Target: a putative lipoprotein from Microscilla; the sequence may be one domain of it.

Target sequence: MLMKNKVSLIFCIPIILLSSCQTKETQVQHSIQQLNQFTTQLLRKTKEKPDLITGIKDAQEYLTANKNNMRQHIELTKTTSRVQVSEKTMKAWQAAVTANLTKVETLKKVHIGQALQNEELAKQLNKLVKEYKDLLQK
Starting binder, a 72-residue minibinder: SEELLRRMIEIMEKVMDAGDPELWREFSKLGAKFLRVEAGGGSEEEQASVAADMEELEAKVREKAREAAAAQ

Here is the predicted structure of the unmutated complex.
């Protein structure tokens, strides 16, 4: 039985190093998925209740509960260099940020008619969108 | 129009940031006028009247913000 464990150890070291580089690429790809899921869930919360103000408050609670996790993904991507991650993936991240910002900004347009006539709705809607933007844009 | 809609949203943001009940009441009146003008097809004169009211309210919001900053 020829040194099976030694051969496995020697061969695994280069694989581990390659996996660390691919892990950064995979981490940013995962962060894109997390951003899309975060935004989709946030927007879903605004629609789950017949009362819009309640839906907006539920979305605010979801944002507050998940913003630290989402901030970690955003910080990871900001500190990741182009040497560690492909240009294609970084462009995909930027496109995802832009698309999701647009989706959340659209809440104001969709609900402006009600918000103009309801101070509490206007306040809660403005708060939600502002906090989402601040999270993504700083 | 889309430009007026964009401005209404921006003014709403500023009014909400100010947190002043009187500014909200003025914004609500402007909002009702905006909705009537948009529903009525919005002549150039009606749109200009809304835009003038927007400018007036924006000036009041800026003055309120200056007063708040001076009080700190």
């Amino acid at each position: 039985m020829l040194m099976k464990n030694k051969v496995s150890l020697i061969f695994c070291i280069p694989i581990i190093l390659l996996s660390s580089c691919q892990t950064k690429e995979t981490q940013v790809q995962h962060s894109i998925q997390q951003l899309n899921q975060f935004t989709t869930q946030l927007l879903r919360k605004t629609k789950e209740k017949p009362d819009l103000i309640t839906g907006i408050k539920d979305a605010q609670e979801y944002l507050t509960a998940n913003k630290n996790n989402m901030r970690q993904h955003i910080e990871l991507t900001k500190t990741t260099s182009r040497v560690q991650v492909s240009e294609k993936t970084m462009k995909a991240w930027q496109a995802a940020v832009t698309a999701n910002l647009t989706k959340v900004e659209t809440l104001k347009k969709v609900h402006i008619g009600q918000a103009l006539q309801n101070e509490e709705l206007a306040k809660q809607l403005n708060k939600l969108v502002k906090e989402y933007k601040d999270l993504l844009q700083k | 129009s889309e430009e007026l809609l964009r401005r209404m949203i921006e003014i709403m943001e500023k009014v909400m940031d100010a947190g002043d009940p009187e500014l909200w009441r003025e914004f609500s009146k402007l909002g009702a006028k905006f909705l009537r003008v948009e529903a009525g097809g919005g002549s150039e004169e009606e749109q200009a009247s809304v835009a003038a009211d927007m400018e007036e309210l924006e000036a009041k919001v800026r003055e309120k913000a200056r007063e708040a900053a001076a009080a700190q």

Everything below, structures and effects on binding alike, comes from computation, and no experiment has yet tested any of it.

### M12L with F34Y

On the binder's first helix, M12 packs against target residues I112 and A122. On its second helix, F34 packs on target L116. What happens if M12 becomes leucine and F34 becomes tyrosine?

The pair is predicted to strengthen binding, so both swaps carry forward. Y34 keeps its packing on L116, while L12 makes only slight contact with I112 and A122. Elsewhere, binder D17 gains a salt bridge with target K130, and I9 loses I112. The new salt bridge may help, but the two swaps can't be judged separately.

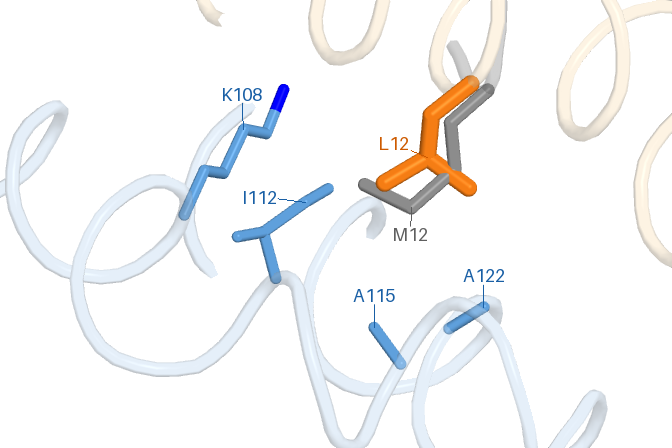
M12L on the binder, with the old side chain in gray, the new one in orange and target residues K108, I112, A115 and A122 in blue. Dashes in these pictures mark polar contacts in a single prediction; the discussion ignores those that don't recur across predictions.

### I9V with M54Q

Binder I9, on helix 1, lies against target K108 and K109. M54, on helix 3, has no steady contact with the target. Does it matter if I9 is trimmed to valine and M54 turns polar as glutamine?

Hardly: predicted binding is about level with the running best, which stays as it was. V9 still packs on both lysines, and Q54 touches nothing steadily. Valine is probably similar enough to isoleucine, nonpolar and only slightly smaller, to do the same job.

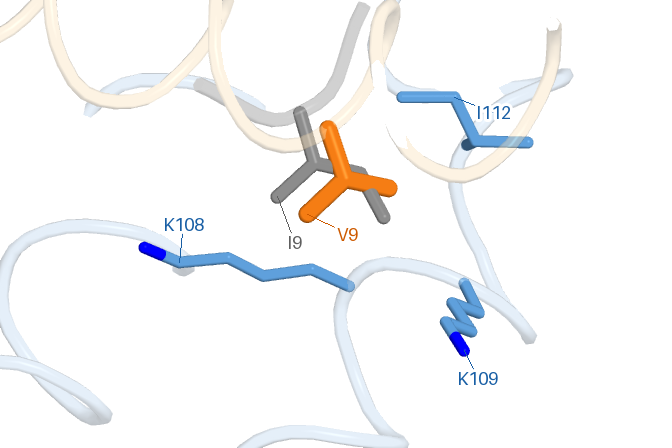
I9V on the binder, near target residues K108, K109 and I112.

### F27W with S28F

Can helix 2 of the binder take more aromatic bulk? F27 packs on target L116, and its neighbor S28 only grazes the same leucine. This design makes them tryptophan and phenylalanine.

The pair is predicted to weaken binding severely, and neither swap is kept. The model no longer places the binder dependably, so there are no new contacts to interpret. Two larger side chains, side by side, may simply be too much for the space around L116.

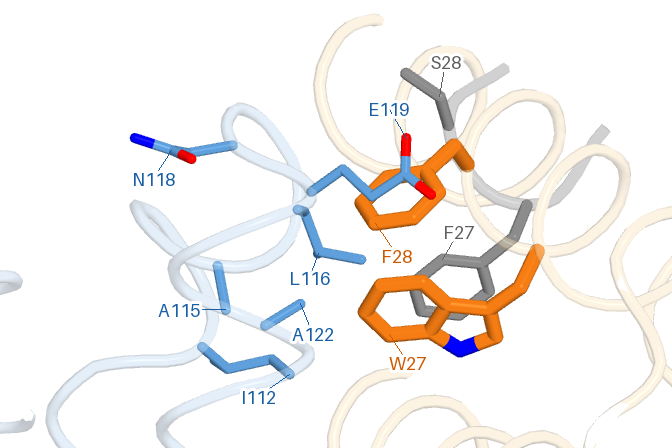
F27W and S28F on the binder, near target residues I112, A115, L116, N118, E119 and A122.

### L12P with L35F

L12, in the running best since the first design, lightly touches target I112 and A122. L35, on helix 2, packs on L116. What do proline at 12 and phenylalanine at 35 do?

Together they are predicted to weaken binding by a wide margin, and the running best stands. F35 packs on target G113 and L116, but P12 now meets N126. Binder M16 leaves A122 and K123 for K127, and W24 loses N118. I9 regains I112, and E13 forms a salt bridge with K133. Proline tends to disrupt helices, which could explain the shift, though L35F is not cleared.

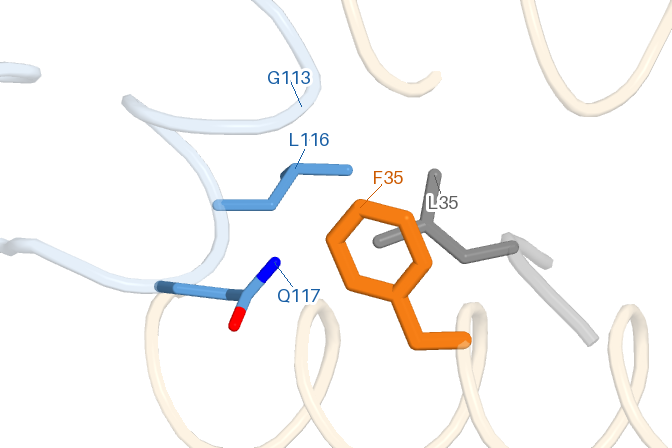
L35F on the binder, near target residues G113, L116 and Q117.

### E13H with W24H

Would histidine serve at two contact positions at once? On helix 1, E13 packs on target K108 and forms a salt bridge with it. On helix 2, W24 packs on L116, N118, E119 and A122.

Predicted binding falls far below the running best, which is unchanged. With no dependable placement of the binder, the new contacts can't be read. One likely factor is charge: histidine can't supply the negative charge that E13 offers K108.

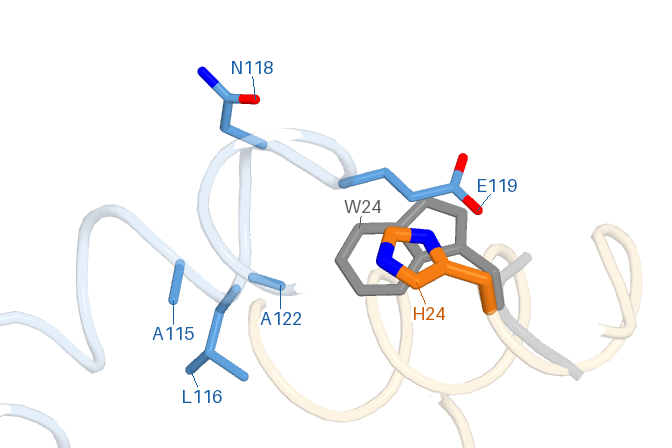
W24H laid onto the earlier design's pose, near target residues A115, L116, N118, E119 and A122.

### D17E with W24Y

Binder D17 holds a salt bridge with target K130, and W24 packs on L116, N118, E119 and A122. What if the acid gets longer, as glutamate, and the tryptophan becomes tyrosine?

No real change in binding is predicted, and the running best remains. E17 has no steady contact. Y24 packs only on E119, but its side chain hydrogen-bonds to the target's backbone along A115 to E119. S28 also gains a hydrogen bond to the backbone of L116, while L5 loses I112. Tyrosine's polar hydroxyl may make up for the lost packing.

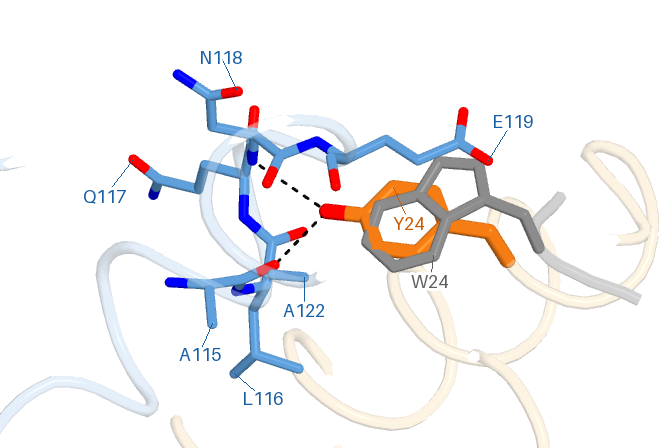
W24Y on the binder, near target residues A115, L116, Q117, N118, E119 and A122.

### M8G with Y34V

Two binder residues, M8 on helix 1 and Y34 on helix 2, pack on target L116. How does the design fare if M8 shrinks to glycine and Y34 to valine?

Badly: the pair is predicted to weaken binding a great deal, and both swaps are dropped. The binder has no reliable modelled position. Glycine has no side chain to cover L116, and valine is smaller than tyrosine, so lost nonpolar surface is a reasonable suspect.

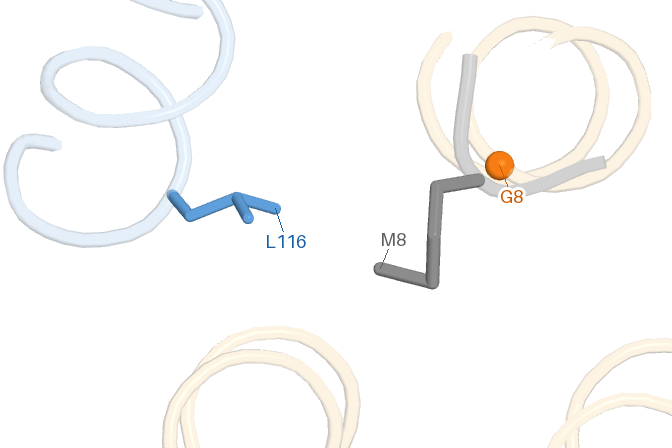
M8G laid onto the earlier design's pose, near target residue L116.

### L5H with F27D

Here the question is polarity. Binder L5 packs on target K109 and I112, and F27 packs on L116. Can histidine and aspartate take their places?

The prediction is a steep loss of binding, and the running best is kept. Again the model finds no trustworthy placement. A charged aspartate is a poor partner for a nonpolar leucine like L116, which may account for some of the loss; the share due to L5H is unknown.

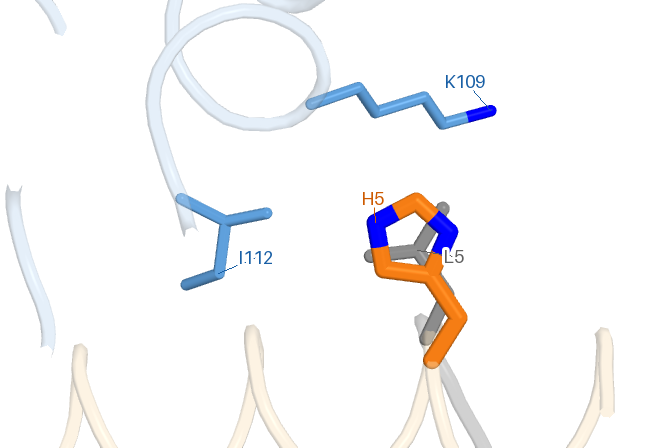
L5H on the binder, near target residues K109 and I112.

### M16V with W24H

Histidine returns at position 24, this time beside a smaller residue on helix 1. M16 packs on target A122, K123 and N126; W24 packs on L116, N118, E119 and A122. Is this pairing any easier to accept?

It is not: binding is predicted to weaken greatly, and neither swap stays. V16 keeps K123 and N126 but loses A122, while H24 keeps only E119. D17 also loses its salt bridge with K130. New packing by I9 on I112, L12 on A122 and L35 on Q117 doesn't make up for this. The smaller side chains probably cover less of the target.

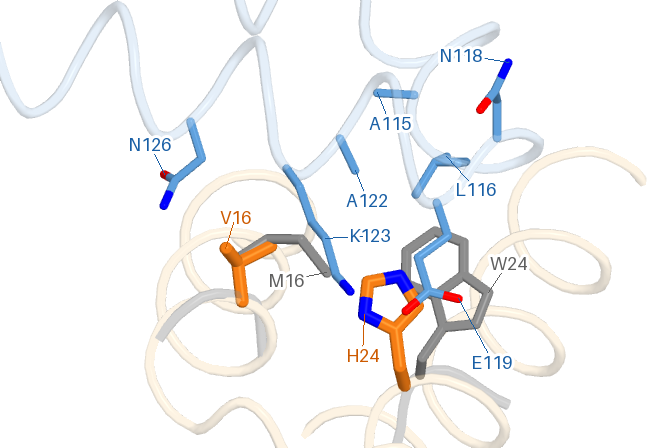
M16V and W24H on the binder, near target residues A115, L116, N118, E119, A122, K123 and N126.

### E26M with F27L

What if F27, which packs on target L116, becomes leucine while its neighbor E26, with no steady target contact, becomes methionine?

This design is predicted to strengthen binding, and both swaps join the running best. L27 still packs on L116, and M26 still lacks a steady contact. Around them, D17 adds a hydrogen bond to target N126, and L35 reaches G113 and Q117. Leucine may fit against L116 with less bulk, but E26M came along too, so the credit is shared.

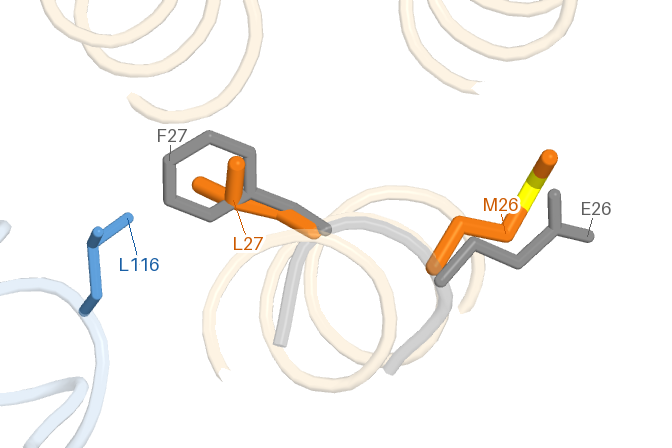
F27L and E26M on the binder, near target residue L116.

### W24A with S28T

How much does the big ring at position 24 matter? W24 packs on target L116, N118, E119 and A122, and S28 brushes L116. They become alanine and threonine.

Predicted binding stays about the same, so the running best is not replaced. A24 barely reaches E119, T28 has no steady contact, and L27 loses L116. Meanwhile L12 packs on A115 and A122, nonpolar contacts that may offset some of the loss.

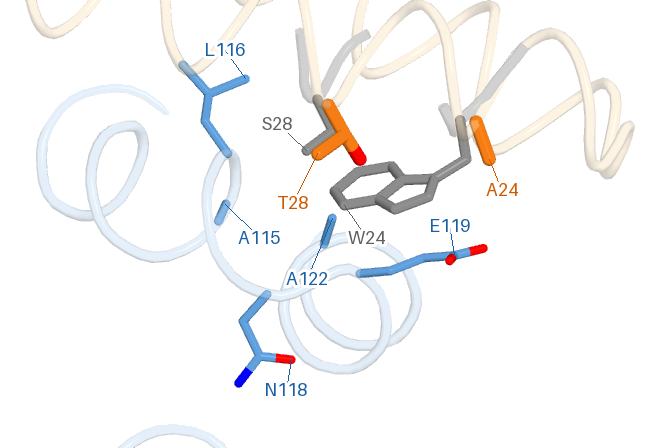
W24A and S28T on the binder, near target residues A115, L116, N118, E119 and A122.

### E13L with M16R

E13 pairs with target K108 through packing and a salt bridge, and M16 packs on A122, K123 and N126. Can leucine and arginine stand in for them?

A large loss of binding is predicted, and the running best holds. No dependable pose emerges. The swaps remove a negative charge and add a positive one near target lysines, so repulsion is a plausible cause.

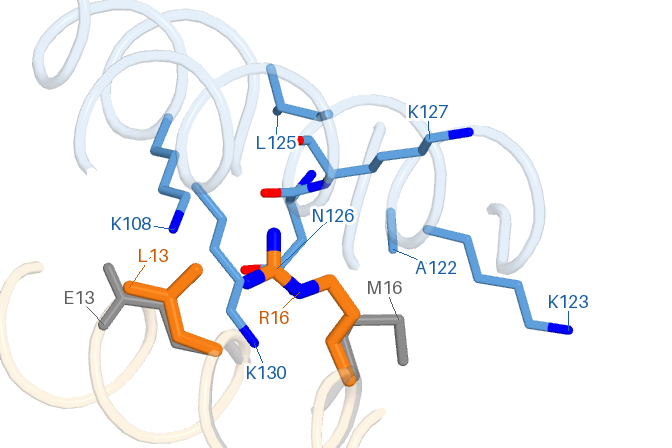
M16R and E13L laid onto the earlier design's pose, near target residues K108, A122, K123, L125, N126, K127 and K130.

### W24L with G31V

Does leucine suit position 24, where W24 packs on target L116, N118, E119 and A122? The same design turns G31, which just touches L116, into valine.

Binding is predicted to weaken sharply, and both swaps are discarded. The binder can't be placed with confidence, so the contacts don't explain the result. Since W24A did no harm in its own pair, the added bulk of G31V is a possible culprit.

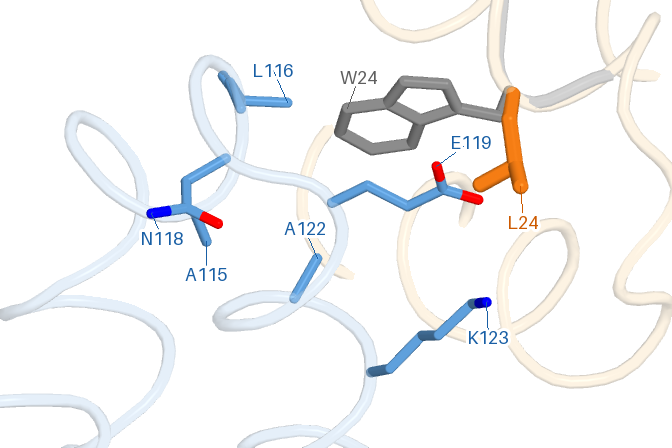
W24L laid onto the earlier design's pose, near target residues A115, L116, N118, E119, A122 and K123.

### E13K with L27S

What follows if the charge at E13, partner of target K108, is reversed to lysine, and L27, packed on L116, becomes a small polar serine?

The pair is predicted to weaken binding, clearly though not as drastically as many others, and the running best stays. K13 only skims K108 and N126, and S27 has no steady contact. D17 loses K130, and W24 loses L116 and A122, though L12 now packs on A115, L116 and A122. Two positive charges, K13 and K108, should repel each other.

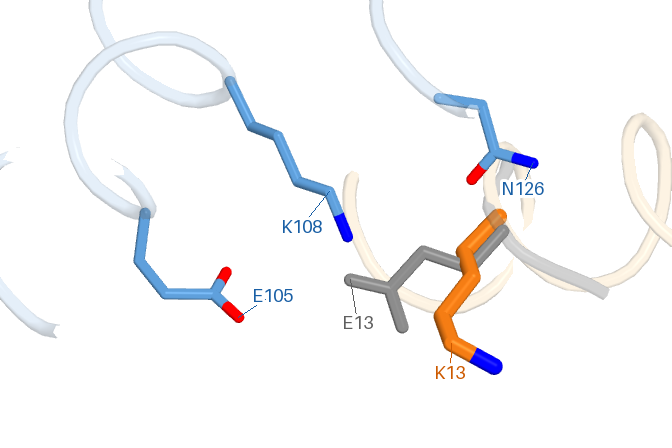
E13K on the binder, near target residues E105, K108 and N126.

### L12K with D17E

L12 lightly touches target A115, L116 and A122, while D17 has a hydrogen bond to N126 and a salt bridge with K130. What do lysine and glutamate do there?

Binding is predicted to weaken heavily, and neither swap is carried on. K12 packs on I112, A115 and L116 and hydrogen-bonds to N126, yet E17 has no steady contact, W24 loses A122 and L35 loses Q117. D17E was harmless in an earlier pair, so suspicion falls on L12K, which puts a charge among nonpolar residues.

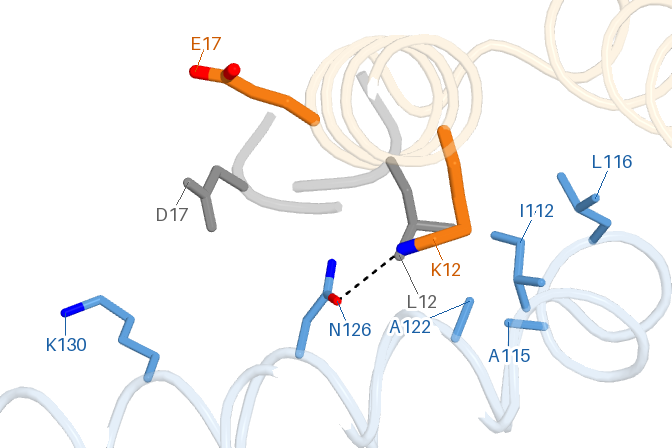
L12K and D17E on the binder, near target residues I112, A115, L116, A122, N126 and K130.

### L27F with Y34P

Binder L27 and Y34 both pack on target L116. What if position 27 goes back to phenylalanine and Y34 becomes proline?

The pair is predicted to weaken binding by a large amount, leaving the running best in place. F27 still packs on L116, but P34 has no steady contact and L35 loses G113, L116 and Q117. Phenylalanine served at 27 in earlier running bests, so proline, a poor fit within a helix, is the likelier cause.

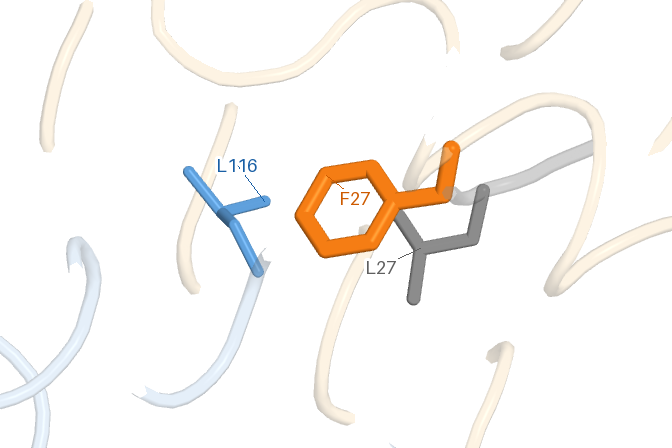
L27F on the binder, near target residue L116.

### What this target wants from a binder

The overall best design carries M12L, E26M, F27L and F34Y, and its predicted binding is far stronger than the starting design's.

Final binder: SEELLRRMIEILEKVMDAGDPELWRMLSKLGAKYLRVEAGGGSEEEQASVAADMEELEAKVREKAREAAAAQ

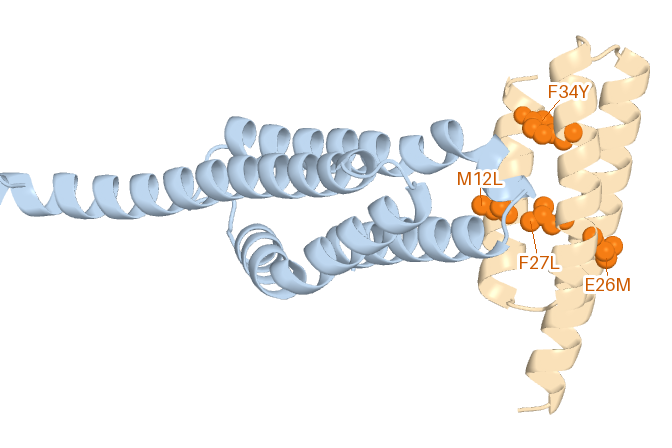
The whole final complex, with the target in pale blue, the binder in pale orange and the side chains that differ from the start as orange spheres.

The predictions favor two binder helices that set nonpolar side chains against target I112, L116 and A122, with acids facing the lysines. On helix 1, positions 5, 8, 9, 12 and 16 carry nonpolar residues; valine does as well as isoleucine at 9. E13 suits K108, and every design that replaces it is predicted to be weaker, always with a second swap. D17 reaches K130 and N126, though glutamate there is tolerated in one pair.

On helix 2, leucine at 27 and tyrosine at 34 face L116, beside L35. Position 24 is more forgiving than its many contacts suggest: tyrosine and alanine hold level, while histidine and leucine appear only in much weaker pairs.

Best avoided, on these predictions, are proline at 12 or 34, added positive charge at 12, 13 or 16, polar residues at 27, and extra bulk at 27 and 28 together. Because swaps came in pairs, each of these remains a likely lesson, not an isolated one.